# Tuning a nanobody against a Chloroflexota NUDIX protein

The target is a NUDIX domain-containing protein from Chloroflexota.

Target sequence: MSTIKYCSSCATEMILKPFENINRFFCINCDRMEFIDPKVVTGVLFTIKSKVLLIQRNLEPQRGKWTFPAGFVDRGEKVEDAAIREVFEETGYIVELDKLIGVYSQKNDPIILIVYGGHVVGGEITDNSEVQSIQTFPIDKLPVLAFERDQKIIDEWMEQ

Starting nanobody, numbered sequentially along the chain: QVQLQESGGGLVQAGGSLRLSCAASGNIREFLGMGWYRQAPGKEREFVAGIMSPGVTKYADSVKGRFTISRDNAKNTVYLQMNSLKPEDTAVYYCAVFQRDPLNPNKLNHYWGQGTQVTVSS

Co-folded model of the target and the binder:
Amino acid sequence: MSTIKYCSSCATEMILKPFENINRFFCINCDRMEFIDPKVVTGVLFTIKSKVLLIQRNLEPQRGKWTFPAGFVDRGEKVEDAAIREVFEETGYIVELDKLIGVYSQKNDPIILIVYGGHVVGGEITDNSEVQSIQTFPIDKLPVLAFERDQKIIDEWMEQ
Amino acid sequence: QVQLQESGGGLVQAGGSLRLSCAASGNIREFLGMGWYRQAPGKEREFVAGIMSPGVTKYADSVKGRFTISRDNAKNTVYLQMNSLKPEDTAVYYCAVFQRDPLNPNKLNHYWGQGTQVTVSS
């Protein structure tokens, strides 16, 4: 973690300044404070013929391990649209969302994860350079999952 | 209701090009995704190309590098530029669109066109 940061507008080295009980970076030259937003990730759990669809990651972190399709929500994008778009981008499937499974966050983790359950309404599997493989797995025979909380999220989806 | 009208099909020699258009009309809201499918005689309908907001595209392996999908949001129109056409591209080409249901934000309403014939002669 770096303690030195430069203003994105003018490149002046920023200082730490107290604001609402948190030290934040401040640019003396621009006379403004920089706020660091959390990162919003959204994903979709769905089945094909009663098997869970998972992707095998081709990028770090956790390259080679399996997770459900997910990605960042862009600024100005509706989270439901981002979830559907990420499934399309990573798998080629078009899904309709059935319900919100949950919102997942941890102390000191910049990620807020929003997971939906859904079902396929169109498209077909296509290649993606960010994904090594796309496969379906029986619920009781899941592969090595990429993230610690993936199993809990899948279990919660199954209990609905 | 949304209605779709495909156009731009026809007869073309192998190696030629066609540009299909699909114009949407009716109760149009923000389309989430638009795509092209095709069905050859005696075969099942197959995916050709899709585009989803804000501009993610996907192509079937058989058309990659030859076909390009695009959309004009102002005209509610999707296009399929088909280059280097082969006799095996002969099919009826169908446009499909998806838009969010106004009463249920998780539901997508799906609409299909009537199809336009593309025939590629050797």
């Amino acid at each position: 973690m770096s303690t030195i940061k430069y203003c994105s507008s003018c490149a002046t080295e920023m200082i730490l300044k107290p604001f609402e009980n948190i030290n934040r970076f401040f640019c003396i030259n621009c006379d403004r404070m920089e706020f660091i937003d959390p990162k919003v990730v959204t994903g979709v759990l769905f089945t094909i013929k009663s098997k869970v669809l998972l992707i095998q990651r081709n990028l770090e972190p956790q390259r080679g391990k399996w997770t459900f399709p997910a990605g960042f929500v862009d600024r100005g994008e509706k989270v439901e649209d981002a979830a559907i778009r990420e499934v399309f981008e990573e798998t080629g499937y078009i899904v309709e969302l059935d319900k919100l499974i949950g919102v997942y966050s941890q102390k000191n983790d910049p990620i807020i994860l929003i997971v939906y359950g859904g079902h396929v309404v169109g498209g077909e599997i296509t290649d993606n350079s960010e994904v090594q493989s796309i496969q379906t797995f029986p619920i009781d025979k899941l592969p090595v999952l990429a993230f610690e909380r993936d199993q809990k999220i899948i279990d919660e989806w199954m209990e609905q | 209701q949304v209605q779709l009208q495909e156009s731009g099909g026809g007869l073309v020699q192998a190696g030629g090009s066609l540009r299909l258009s699909c114009a949407a009309s009716g109760n149009i809201r923000e389309f989430l995704g638009m795509g092209w499918y095709r069905q050859a005689p005696g075969k099942e309908r197959e995916f050709v190309a899709g585009i989803m907001s804000p501009g993610v595209t996907k192509y079937a392996d058989s058309v990659k590098g030859r076909f390009t999908i695009s959309r004009d949001n102002a005209k509610n129109t999707v296009y399929l530029q088909m280059n280097s056409l082969k006799p095996e591209d002969t099919a009826v080409y169908y446009c499909a669109v998806f838009q969010r249901d106004p009463l249920n934000p998780n539901k997508l309403n799906h609409y299909w066109g009537q199809g336009t014939q593309v025939t590629v002669s050797s």

Every structure and every effect on binding described here is a computer prediction rather than a measurement.

1. The first swap is N106L in the nanobody's CDR3 loop, where asparagine rests against target L97 and shares a backbone hydrogen bond with it. Predicted binding improves, and this becomes the running best. The hydrogen bond drops out of this model, but leucine touches target K99 and Y116 as well as L97. A greasy side chain probably suits those carbon-rich neighbors better than a polar amide.

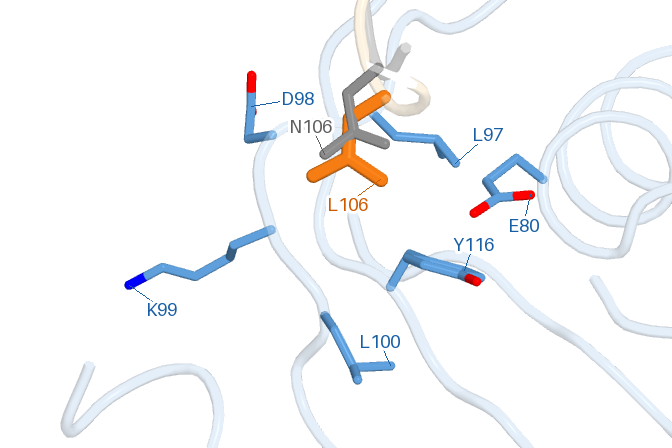
N106L, with the old side chain in gray, the new one in orange, and target residues including L97, K99 and Y116 in blue. Dashes in these pictures mark polar contacts in a single prediction; the discussion ignores those that don't recur across predictions.

2. S53V/L106A changes a CDR2 serine that grazes target R85, plus the leucine lying against target L97, K99 and Y116. Predicted binding is sharply reduced, and the pair is dropped. The variant cannot be placed reliably, so its contacts are unknown. Alanine may be too small to cover the leucine's patch, though S53V could also be responsible.

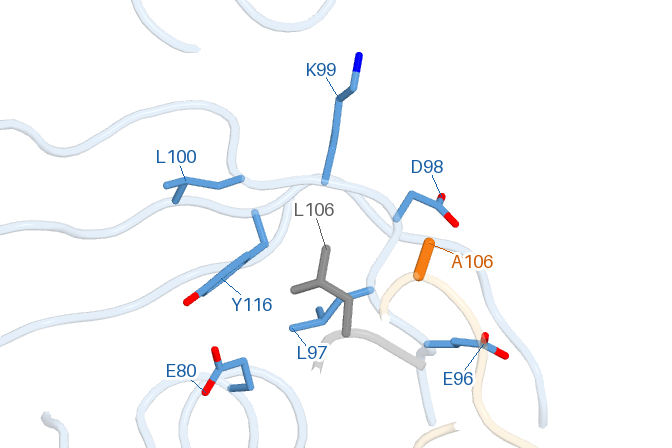
L106A laid onto the earlier design's pose, near target L97, K99 and Y116.

3. I51V shortens a CDR2 residue that only brushes target F88. Predicted binding is unchanged, so I51 stays. Valine is just as peripheral, which probably explains why the missing carbon matters little.

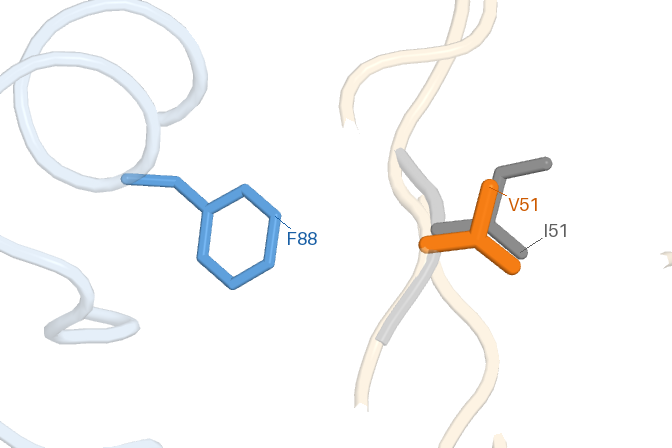
I51V beside target F88.

4. G33I/Y59K replaces a CDR1 glycine with no consistent target contact and a CDR2 tyrosine that skims target T126. The pair improves predicted binding, and both swaps join the running best. I33 settles against target F88 and I94, while K59 remains marginal. Nearby, binder F98 gains target V121, binder M52 gives up target I84 and I94, and binder K58 loses its hydrogen bond to target D127. Filling hydrophobic space at position 33 is the likelier cause, but this round alone cannot separate the swaps.

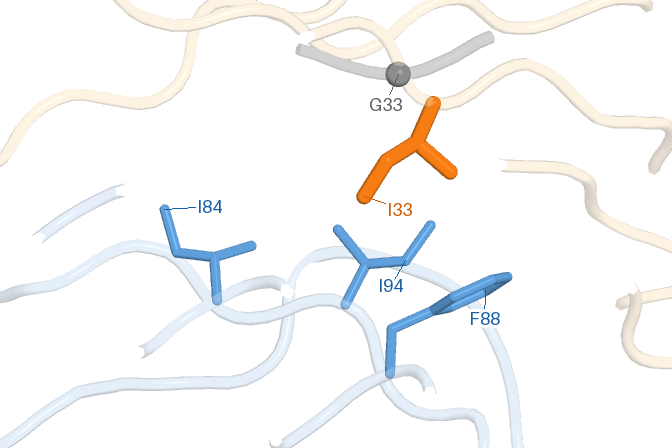
G33I with target I84, F88 and I94.

5. Next comes V56I in CDR2, where valine sits against F88 and E89 on a target helix. Predicted binding holds level, and valine is retained. Isoleucine also reaches target R85, but the extra contact seems to add little.

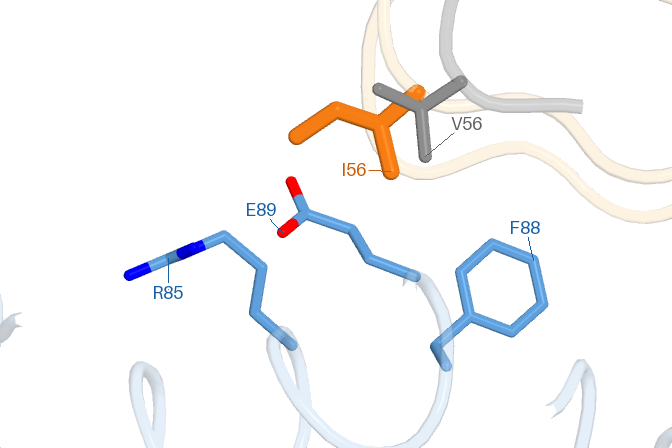
V56I alongside target R85, F88 and E89.

6. F98H/L106Y alters CDR3. Binder F98 touches target I94 and V121, while binder L106 meets target L97, K99 and Y116, with the backbone hydrogen bond to L97 present again. There is no real change in predicted binding, and neither swap is kept. Histidine retains the phenylalanine's partners, and tyrosine adds target E80 and D98, but binder R100 loses a salt bridge to E80. Both sites appear tolerant, unless opposing effects cancel.

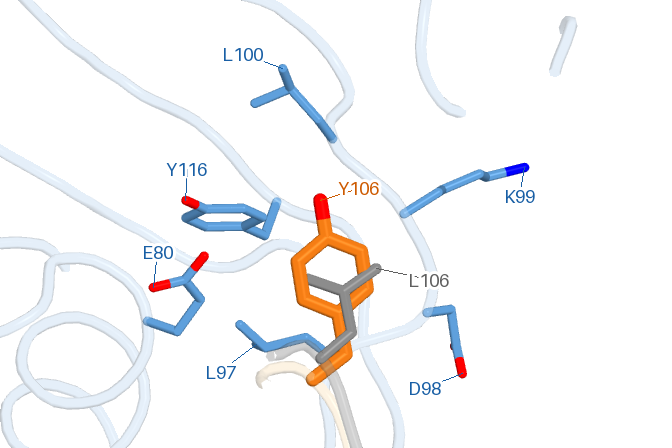
L106Y among target E80, L97, D98, K99 and Y116.

7. In F31H/V56Y, the outgoing CDR1 phenylalanine contacts target D81 and I84, and the valine contacts target F88 and E89. Predicted binding falls steeply, so the running best stands. H31 keeps only D81, and Y56 trades F88 for target R85. Binder I33 also loses F88, and binder R100 loses its bridge to target E80. A bulky tyrosine might pry the nanobody away from F88, although the histidine may contribute.

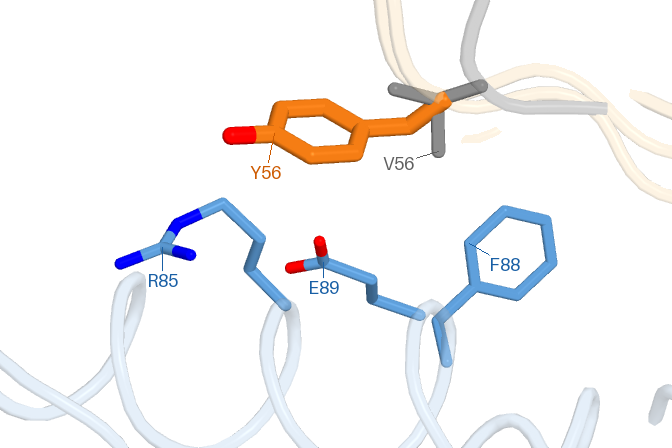
V56Y with target R85, F88 and E89.

8. I33M/K107N exchanges the isoleucine against target F88 and I94, along with a CDR3 lysine at the fringe of target E96. The result is reduced predicted binding, and both swaps are discarded. Methionine reaches the same partners, and asparagine only grazes target E96 and L97. Binder H110 gains target V121, while R100's bridge to target E80 goes. These contacts do not clearly explain the drop; perhaps flexible methionine fits less snugly than branched isoleucine.

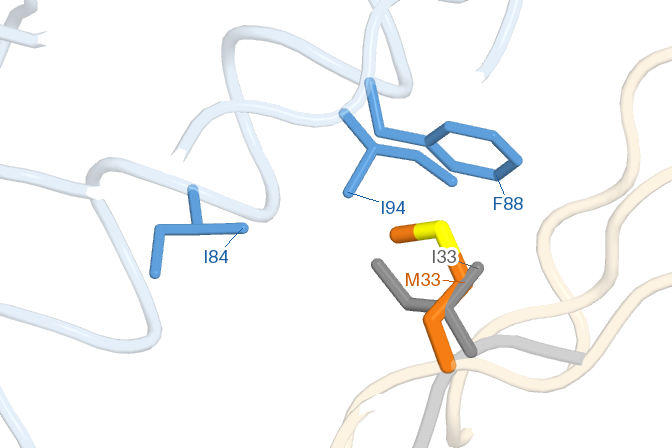
I33M near target I84, F88 and I94.

9. F31I replaces the ring that leans on target D81 and I84. Predicted binding stays about the same, and F31 remains. Isoleucine makes no lasting target contact, and binder R100 again loses target E80, so those interactions look dispensable. That turns suspicion in round 7 toward V56Y, without clearing histidine at 31.

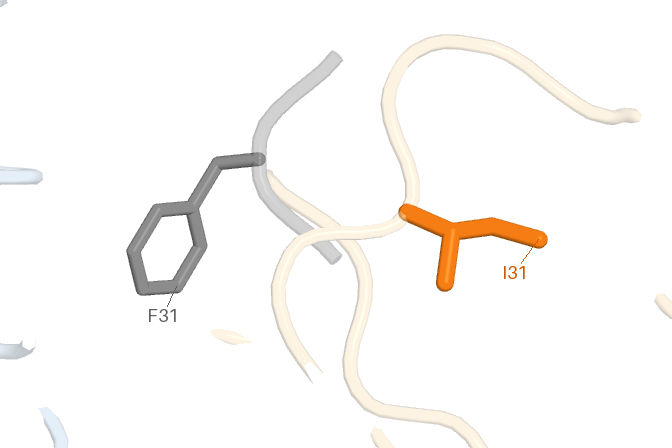
F31I, with the old binder laid onto the new pose and no target residue close enough to draw.

10. M52V trims a CDR2 methionine that lies across target R85 and F88. This leaves predicted binding unchanged and is not carried forward. Valine holds on to F88 while binder F31 picks up R85, possibly compensating for the shorter reach.

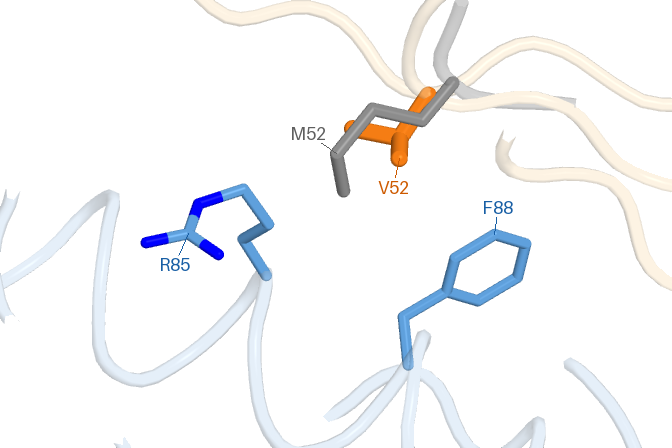
M52V beside target R85 and F88.

11. F98Y/H110Q changes the ring against target I94 and V121, and a CDR3 histidine that currently has no stable partner. Predicted binding is improved, making this the running best. Tyrosine preserves the ring's contacts, and glutamine hydrogen-bonds to the backbone of target V121. That bond is a plausible source of the gain, though neither swap is tested alone.

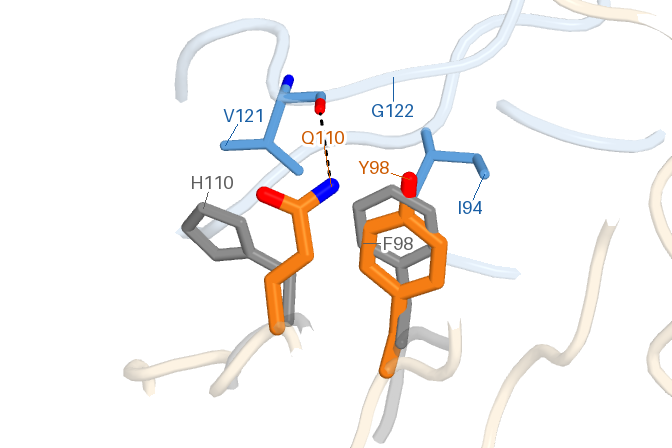
F98Y/H110Q with target I94, V121 and G122.

12. M52L/V56I revisits CDR2, where both residues now touch target R85 and F88, and the valine also meets target E89. Predicted binding does not shift, so neither is adopted. The replacements keep the same partners, suggesting that this helix face accepts various medium-sized aliphatic side chains.

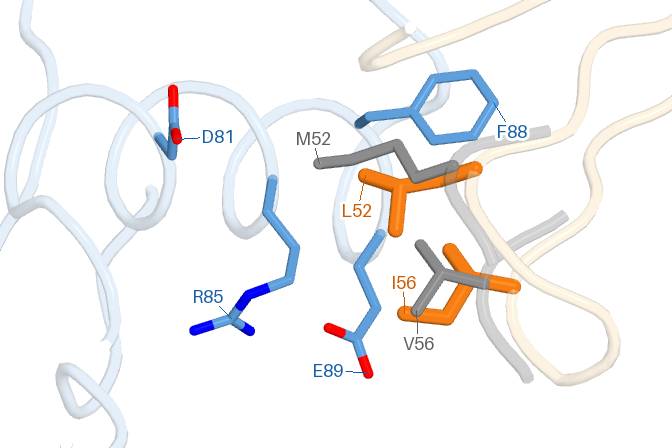
M52L/V56I near target D81, R85, F88 and E89.

13. V56I is now tried alone, with valine starting against target R85, F88 and E89. Predicted binding is unchanged, and V56 stays. Isoleucine finds no new partner, so valine probably covers the useful surface already.

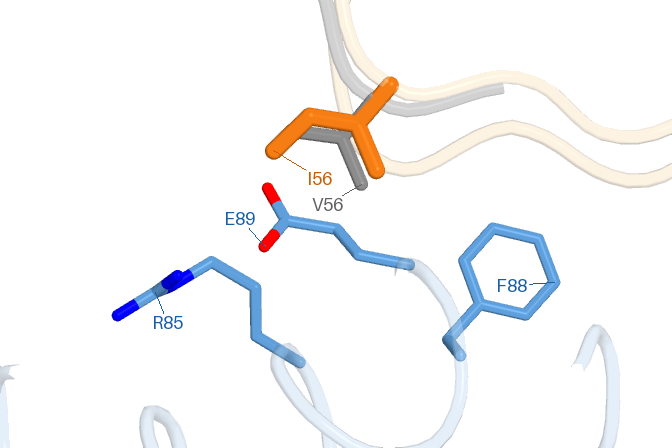
V56I facing target R85, F88 and E89.

14. K59Y restores the original tyrosine in place of a lysine that skims target T126. The reversal makes no appreciable difference to predicted binding, and K59 is kept. Tyrosine is equally marginal, which points to G33I as the source of the gain in round 4.

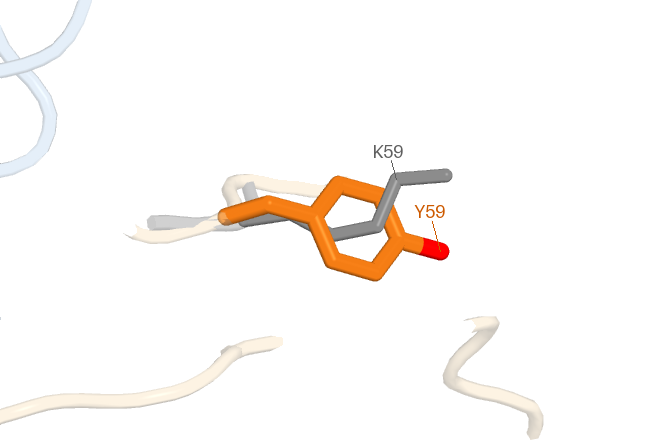
K59Y, with no target residue near enough to be shown.

15. V56I/K107T changes the valine against target R85, F88 and E89, and the lysine that brushes target E96. Predicted binding remains level, leaving the running best in place. Both positions keep their contacts, and binder R100 gains packing against target E80. Lysine at 107 seems unnecessary, making I33M the likelier problem in round 8, although asparagine need not behave like threonine.

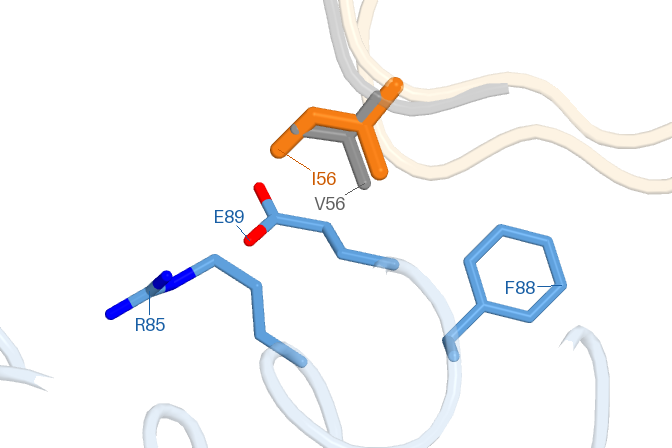
V56I next to target R85, F88 and E89.

16. V56T/K58H pairs that same valine with a CDR2 lysine that touches target F88, E89 and G92 and hydrogen-bonds to the backbones of target E89 and D127. Predicted binding is essentially the same, and the pair is set aside. Threonine loses target R85. Histidine stays against F88 and G92 and hydrogen-bonds to target T126 and the F88 and E89 backbones, so one polar network may be substituting for another.

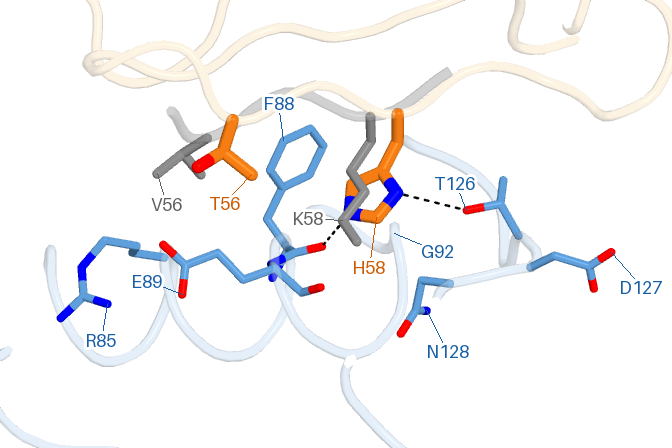
V56T/K58H among target R85, F88, E89, G92, T126 and D127.

17. Y98V/L108R replaces the ring against target I94 and V121, and a CDR3 leucine that touches target I84 and E96 and hydrogen-bonds to E96 through its own backbone. A large reduction in predicted binding follows, and both swaps are rejected. Valine hardly reaches I94. Arginine keeps I84 and forms a salt bridge with target D81, but loses E96, and binder Q110 loses its bond to V121. The new charge pair apparently cannot repay the lost packing and hydrogen bonds, though either swap could dominate.

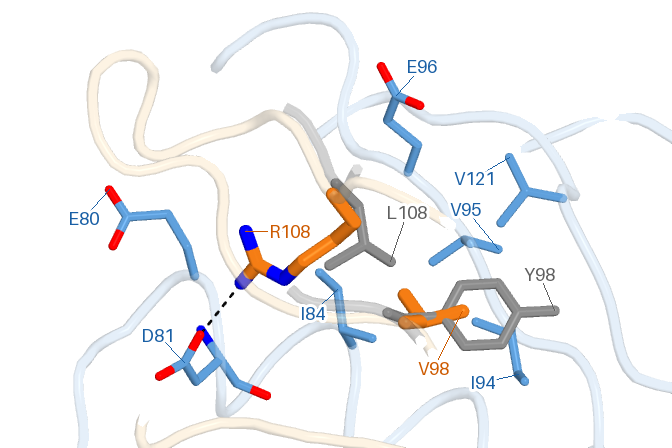
Y98V/L108R with target D81, I84, I94, E96 and V121.

The overall best is the design from round 11, carrying G33I/Y59K/F98Y/N106L/H110Q. Its predicted binding is greatly improved over the start, and its interface is modelled with confidence.

Final sequence: QVQLQESGGGLVQAGGSLRLSCAASGNIREFLIMGWYRQAPGKEREFVAGIMSPGVTKKADSVKGRFTISRDNAKNTVYLQMNSLKPEDTAVYYCAVYQRDPLNPLKLNQYWGQGTQVTVSS

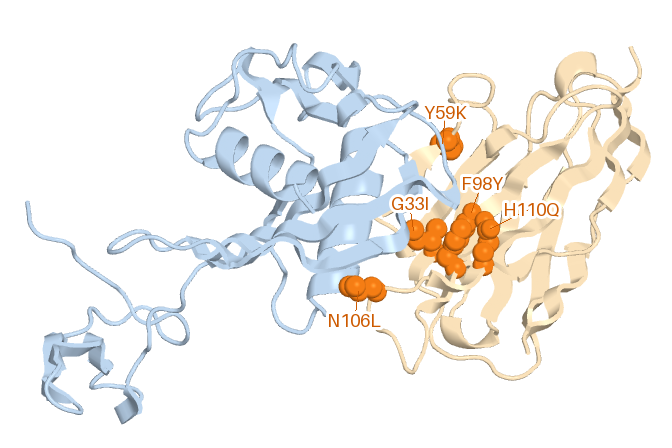
The final complex, with the target in pale blue, the nanobody in pale orange and the side chains that differ from the start as orange spheres.

For this target, the predictions favor hydrophobic coverage of its helix and neighboring strands. On the nanobody, that means a branched isoleucine at 33 against target I94, a ring at 98 across target I94 and V121, and a sizeable side chain such as leucine at 106 against target L97, K99 and Y116. Binder L32 and L108 cover target I84, while modest, mostly nonpolar side chains suffice at binder positions 52 and 56 beside target F88.

Around that core, the favored design hydrogen-bonds to the target's backbone: binder Y37 to G123, binder K58 to E89 and D127, and binder Q110 to V121. Histidine appears workable at 58, and binder positions 31, 51, 59 and 107 each tolerate at least one alternative.

The predictions argue against a bulky ring at binder position 56, methionine at 33, small side chains at 98 or 106, and arginine at 108, although each warning comes from a paired swap. Extra contacts, even a salt bridge, do not by themselves improve predicted binding, so the safer course is to preserve the hydrophobic fit and the hydrogen bonds around it.